Reading a minibinder interface on a DUF3168 domain-containing protein

The binder covers one face of a helix near the start of the target, a DUF3168 domain-containing protein, along with a nearby strand and loops. Small and nonpolar side chains sit among charged ones on this surface.

Target sequence: MTFDEIRIAIESRMVAWDGVPVAYDGAPNGPSVDTAIANQEPWVRLTIQHGDSFVAGLGSEPCVRRPGLIMCQVFTKDNQGSRQAYQIADSLAAHLQFWRTGHLETLASSVQRVGPSEGNYQLNVTTPFRVG

Starting binder, 92 residues: SAERRRQKRKLREFLSRVKNSPLAQRFREALAENRSAEALEAAKEFLRKMMREGIDIVVFYSEYASEEEARSYGRFSPEMLVRLIERALEAA

Here is the predicted structure of the unmutated complex.
């Protein structure tokens, strides 16, 4: 799988998610995210973080392994507790972890608390992946 | 490759099965009446069905994305999904 194919696989998986509006890295937020921000409603930012690629095997065509991380930043309204953010994190984890498509496979999701930031309560949901 | 050919066959068989389904009728009706939100929800249900059947969405994208869309480096968006489903159902 190429890096662009990995992007398509992950982004399409996020389009299939039945959750809150999603902003995609490198693109305008779009109307649903803009509305969520304006109304202090929950939304998520998707970022794909690639690790170092490396060669596995020495046959006539080298096999390349591409590790990485699906990063979802969950934003909810500040000063309302954390329950909604953790519920969204659970939904993301259920959708993204232990998922396989083509040569891409994801592992268990994890949650990192960021807490209050710029008027939002934030959690990060990270889902490791490997290709190859 | 053999896997890509298998995926193309799986995709064609899926589209043949669903092209006259109630979901396809709902999608076409929503598009014809400019009901964008309903068309999108039907398109997402097609996407979820393809995923549940083990269809590789990268193969689906490569078969139905226009040359311009394939080169544009845009995101896989809800709007693109609607266009891809429309083309796929028309070709089926």
């Amino acid at each position: 799988m190429t890096f662009d194919e990995i992007r398509i696989a992950i982004e399409s998986r996020m389009v299939a998610w039945d959750g809150v509006p999603v902003a995609y890295d490198g693109a305008p937020n779009g109307p649903s995210v803009d509305t969520a921000i304006a109304n202090q409603e929950p939304w998520v930012r998707l970022t794909i973080q690639h690790g170092d690629s490396f060669v596995a095997g020495l046959g006539s065509e080298p096999c390349v392994r591409r590790p990485g991380l699906i990063m979802c930043q969950v934003f909810t309204k500040d000063n309302q507790g954390s329950r909604q953010a953790y519920q969204i994190a659970d939904s993301l984890a259920a959708h993204l972890q232990f998922w396989r498509t083509g040569h891409l496979e994801t592992l268990a999701s994890s949650v990192q608390r960021v807490g209050p930031s710029e008027g939002n309560y934030q959690l990060n949901v990270t889902t490791p992946f490997r290709v190859g | 490759s053999a896997e890509r050919r298998r995926q193309k066959r799986k995709l064609r068989e899926f589209l043949s099965r669903v092209k006259n389904s109630p979901l396809a009728q709902r999608f076409r009706e929503a598009l014809a009446e400019n009901r964008s939100a309903e068309a999108l929800e039907a398109a997402k249900e097609f996407l979820r069905k393809m995923m549940r059947e083990g269809i590789d969405i990268v193969v689906f994208y490569s078969e139905y994305a226009s040359e311009e869309e394939a080169r544009s480096y845009g995101r896989f968006s809800p709007e693109m999904l609607v266009r891809l489903i429309e083309r796929a159902l028309e070709a089926a």

Every structure and binding effect described here comes from computation, not experiment. Each step alters the parent, meaning the best design so far, and is compared with it. Changes always refer to binder residues.

Step 1. What does M51->E do? M51, in the binder's third helix, rests on target S12, R13 and A16.

Result: Predicted affinity is far lower. E51 forms a salt bridge with target R13 but gives up the packing, and binder L47 loses target V15 and A16. The charge pair probably cannot repay the lost nonpolar contact.

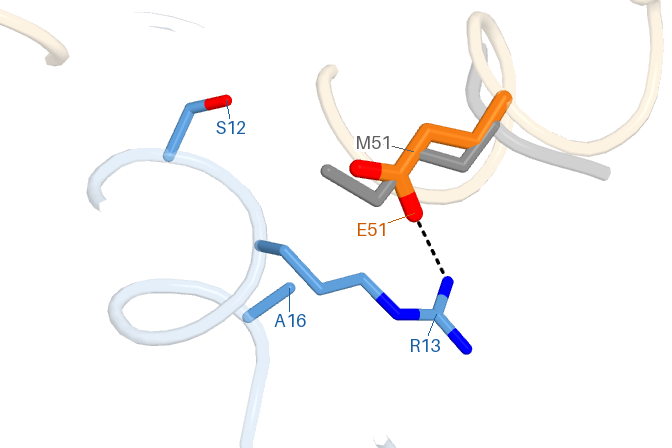
M51->E beside target S12, R13 and A16, with the old side chain gray, the new one orange and target residues blue. Each close-up shows one of several predicted models, with close polar atoms joined by dashes; the text counts only contacts that most of the models share.

Step 2. How does L47->M fare? L47, one turn earlier in that helix, lies against target V15 and A16.

Result: The variant ranks much lower and has no reliable placement on the target. Methionine is also nonpolar, so leucine's shape may be what matters.

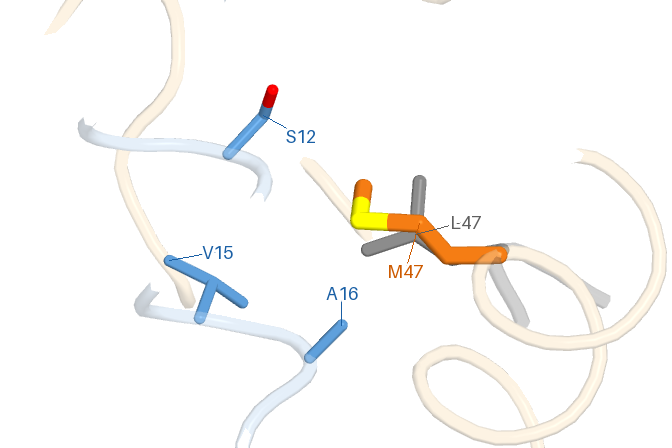
L47->M with target S12, V15 and A16.

Step 3. What follows from R75->K? R75, in a binder loop, leans on target Y24.

Result: This is a poorer predicted binder. K75 keeps target Y24, adds A27 and hydrogen bonds to the P28 backbone, while binder V58 loses target A9. The charge is unchanged, and the contacts do not clearly explain the drop.

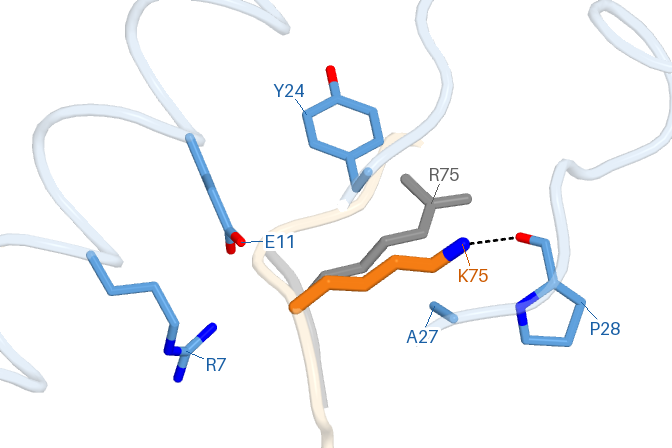
R75->K with target R7, E11, Y24, A27 and P28.

Step 4. What is the effect of F76->M? The loop residue F76 covers target E11, S12 and V15, and its backbone hydrogen bonds to E11.

Result: The change is predicted to be very damaging. M76 touches only target S12, and the hydrogen bond disappears. A broad, rigid ring likely covers the helix and steadies the loop better than a flexible chain.

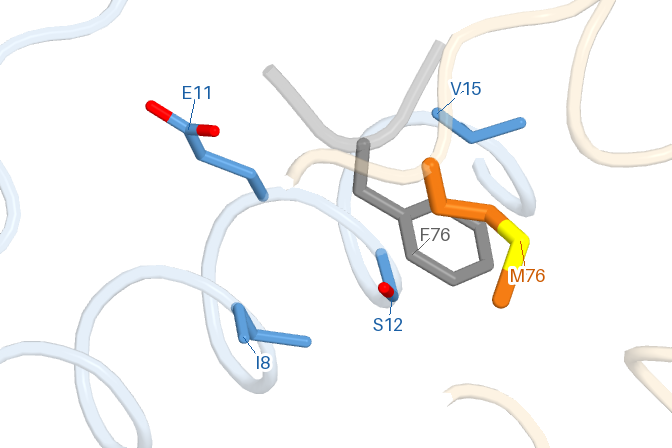
F76->M with target I8, E11, S12 and V15.

Step 5. What happens with L47->I/R75->W? In the parent, L47 meets target V15 and A16, and R75 meets target Y24.

Result: The pair ranks far lower, and its binding arrangement is uncertain. This step alone cannot separate the reshaped helix residue from the bulky new ring in the loop.

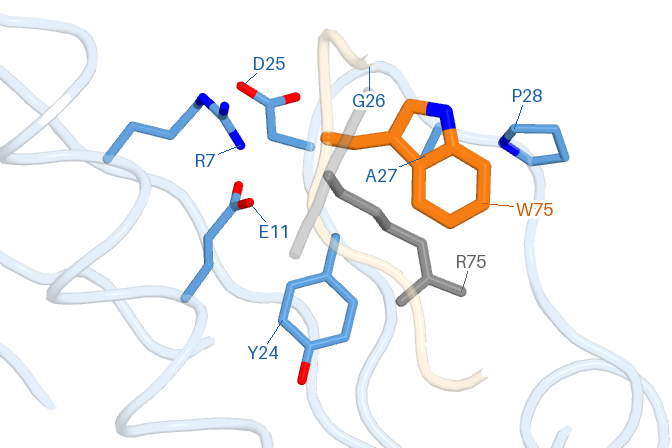
R75->W with target R7, E11, Y24 and D25 through P28.

Step 6. What does L47->I do alone, at the contact with target V15 and A16?

Result: Binding is predicted to be severely impaired, again without a dependable model of the complex. This change could account for step 5, leaving tryptophan's effect unknown. Isoleucine branches closer to the backbone than leucine, and its result, like methionine's, suggests a strict need for shape.

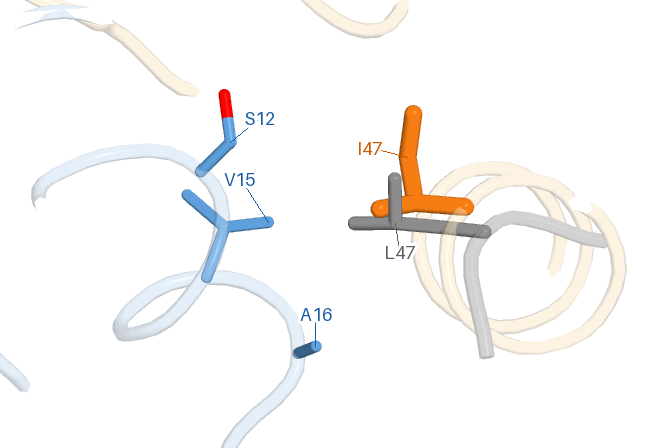
L47->I with target S12, V15 and A16.

Step 7. How does K44->R/Y61->F compare? K44, in the third helix, grazes target V15, and Y61, in the fourth, sits against target I8.

Result: Predicted affinity falls sharply, and no trustworthy pose emerges. The larger charged group, the missing hydroxyl or both could be responsible.

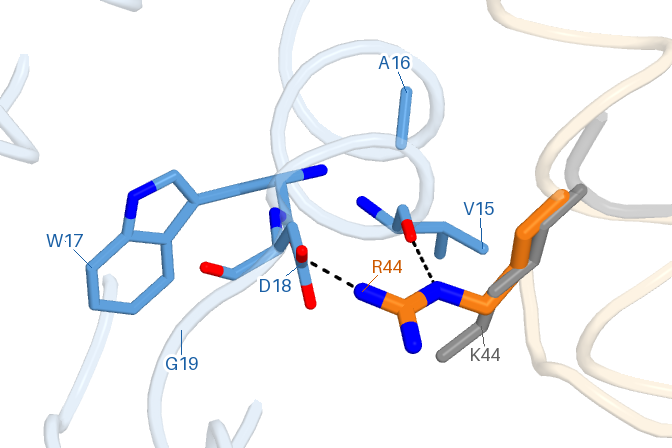
K44->R with target V15, A16, W17, D18 and G19.

Step 8. What comes of I57->L/Y61->F? Both residues lie in the fourth helix, I57 against target S12 and Y61 against target I8.

Result: This is a much poorer predicted binder, with its position on the target unresolved. Y61->F is shared with step 7, which casts suspicion on removing the hydroxyl, but neither step isolates it.

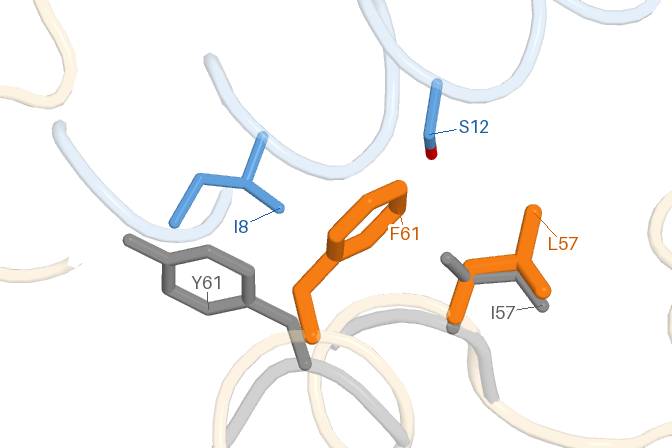
I57->L/Y61->F with target I8 and S12.

Step 9. What does R75->Q/L81->M do? R75 contacts target Y24, while L81, in the sixth helix, just brushes target V15.

Result: The design ranks far below the parent. Q75 makes no lasting contact, and M81 only skims target S12 and V15. Binder M51 and I57 also lose target S12, and L47 loses A16. The interface seems to loosen, though neither change can be singled out.

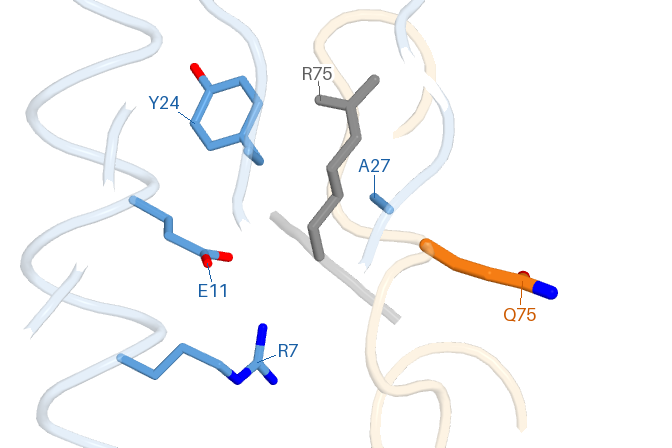
R75->Q with target R7, E11, Y24 and A27.

Step 10. How does R48->V fare? R48, in the third helix, lies on target A16 and hydrogen bonds to its backbone.

Result: The change is predicted to be highly damaging, and the complex cannot be modelled with confidence. Valine is short and has no side-chain hydrogen bond donor, so it presumably cannot replace arginine's hold on the end of the target helix.

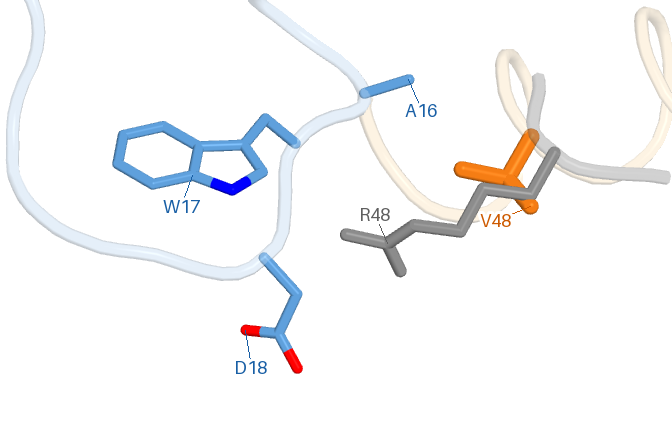
R48->V with target A16, W17 and D18.

Step 11. What follows from V58->N? V58, in the fourth helix, touches target E5, I8 and A9.

Result: Predicted affinity is higher, and this design becomes the parent. N58 keeps target E5 and I8, loses A9 and hydrogen bonds to the E5 backbone. Binder K44 now packs against target V15, and R75 reaches target A27. A small amide probably suits this spot because it can bond to exposed backbone while still packing.

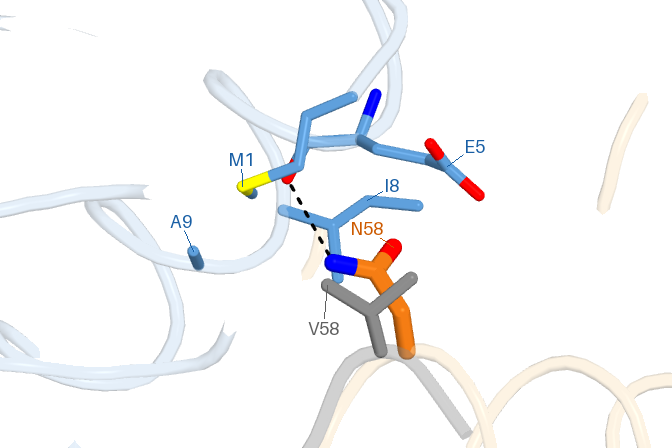
V58->N with target M1, E5, I8 and A9.

Step 12. What is the effect of R75->H? In this parent, R75 lies along target Y24 and A27.

Result: The variant ranks higher and is carried forward. H75 packs against target E11 and Y24 and hydrogen bonds to E11 and the D25 backbone. Binder F76 gains target I8 and a backbone hydrogen bond to Y24. The compact polar ring appears to link the target's helix and strand regions in a way that arginine, lysine and glutamine do not.

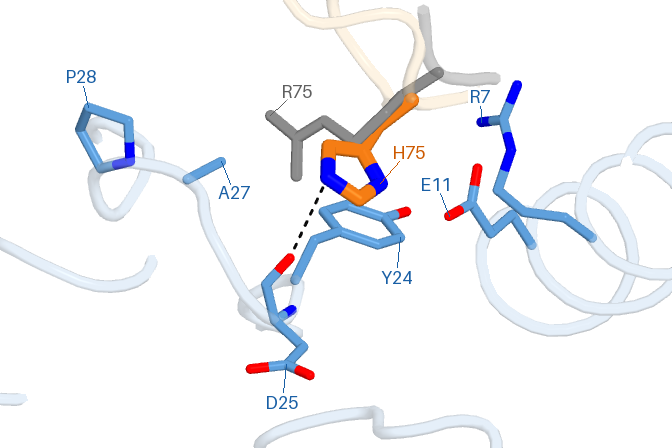
R75->H with target R7, E11, Y24, D25, A27 and P28.

Step 13. What does M51->E do in the current parent, where M51 rests on target S12 and A16?

Result: It is predicted to impair binding greatly. The salt bridge to target R13 again replaces the packing, and binder H75 loses its hydrogen bonds to target E11 and D25. Seeing this in both backgrounds strengthens the inference that position 51 needs a nonpolar side chain.

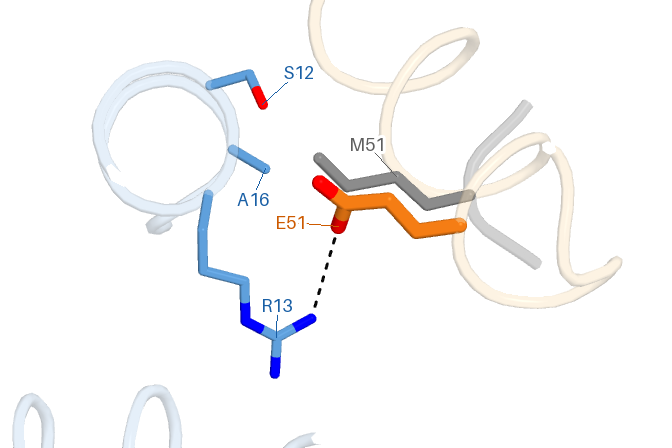
M51->E with target S12, R13 and A16.

Step 14. How does F46->L/G74->P compare? F46, in the third helix, has no consistent target contact, while the loop residue G74 hydrogen bonds through its backbone to target R7.

Result: This is a better predicted binder, and both changes pass into the parent. L46 stays off the target and P74 keeps the bond to R7, while binder F76 loses the contacts it gained in step 12. The contacts do not explain the gain. Proline may stiffen the loop, or leucine may adjust the binder's own packing, but neither is tested alone.

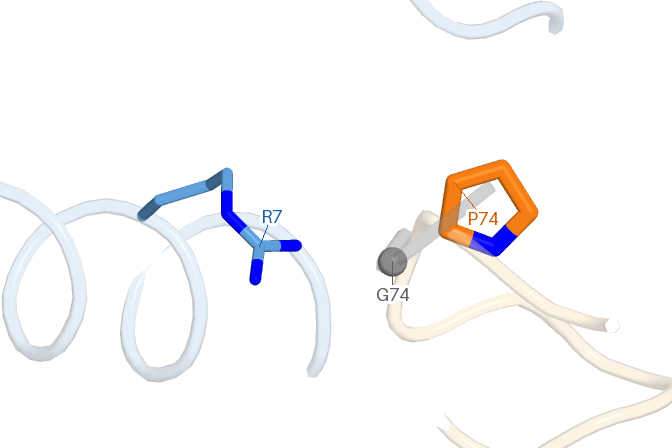
G74->P with target R7.

Step 15. What happens with H75->M/E79->K? H75 touches target E11 and Y24 and hydrogen bonds to E11 and the D25 backbone. E79, in the sixth helix, lightly touches target P31.

Result: Predicted affinity is much lower. M75 lies on target Y24 and A27 without those hydrogen bonds, K79 has no stable contact, and binder F76 stops packing on target E11. Losing histidine's polar links is a plausible cause, although the charge reversal may contribute.

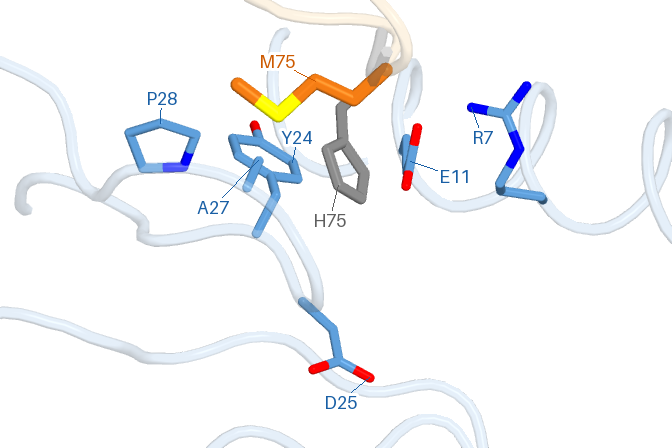
H75->M with target R7, E11, Y24, D25, A27 and P28.

Step 16. What comes of P78->I? P78, early in the sixth helix, sits against target Y24.

Result: The variant ranks far lower, with no convincing docked position. Proline often packs well on aromatic rings and helps start helices, and isoleucine may disturb either role.

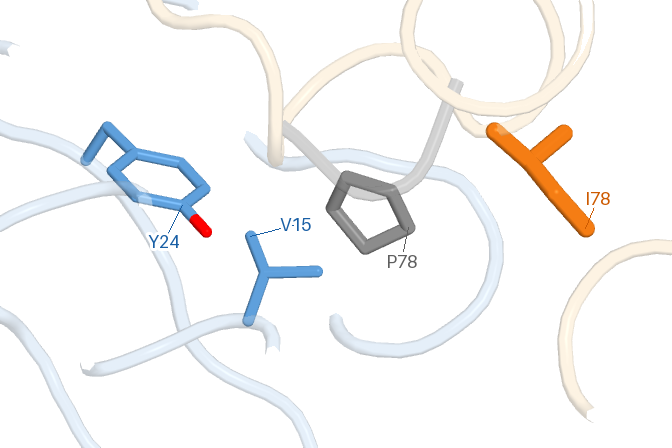
P78->I with target V15 and Y24, the variant laid onto the parent's pose.

Step 17. How does F76->S fare? F76 now covers target E11 and S12 and retains its backbone hydrogen bond to E11.

Result: The change is predicted to be strongly damaging. S76 holds no persistent contact, binder H75 loses its bond to target D25, and binder K44 leaves target V15. Together with step 4, this suggests that the aromatic ring supports the wider interface.

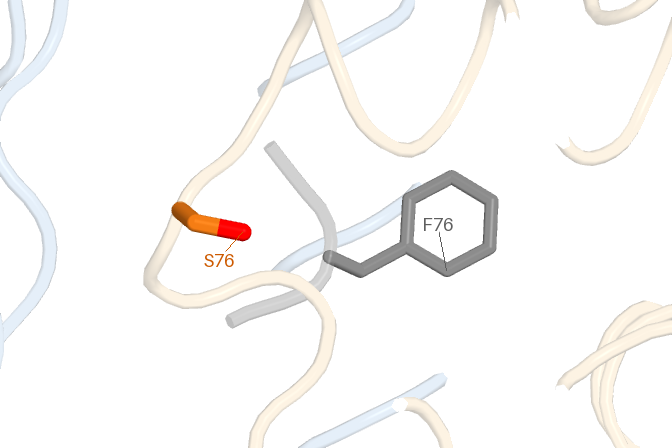
F76->S, with the parent binder laid onto the variant's pose and no target residues drawn.

The best design overall comes from step 14 and carries F46->L/V58->N/G74->P/R75->H. It ranks far higher than the starting binder, and its interface is predicted with confidence.

Final binder: SAERRRQKRKLREFLSRVKNSPLAQRFREALAENRSAEALEAAKELLRKMMREGIDINVFYSEYASEEEARSYPHFSPEMLVRLIERALEAA

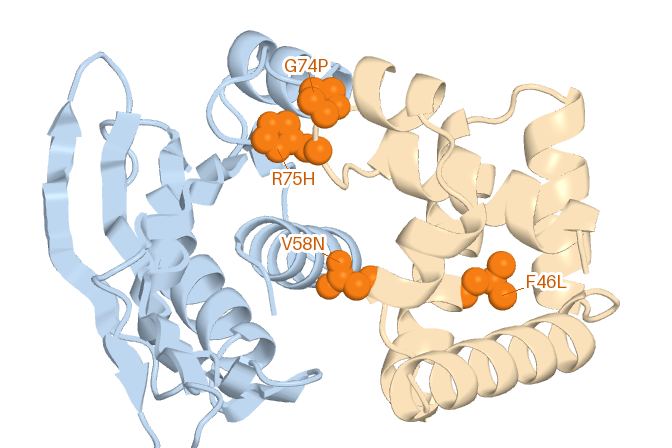
The whole final complex, with the target pale blue, the binder pale orange and side chains that differ from the start as orange spheres.

On this target, the predictions favor close packing along the helix, with binder L47 on target V15 and A16, nonpolar M51 on S12 and A16, and aromatic F76 on E11 and S12. Binder P78 supplies a compact ring against target Y24. Around this packing they favor well-placed hydrogen bonds, often to the target's backbone: the long R48 to A16, the small amide of N58 to E5, and the ring of H75 to D25 and the E11 side chain.

Binder K44, I57, Y61 and L81 also line the interface and are reasonable to keep, as is the L46/P74 pair, though their individual contributions are unresolved. The predictions argue against trading packing at binder position 51 for a salt bridge, shortening R48, replacing the rings at 76 or 78, and assuming that a similar side chain will serve at 47 or 75.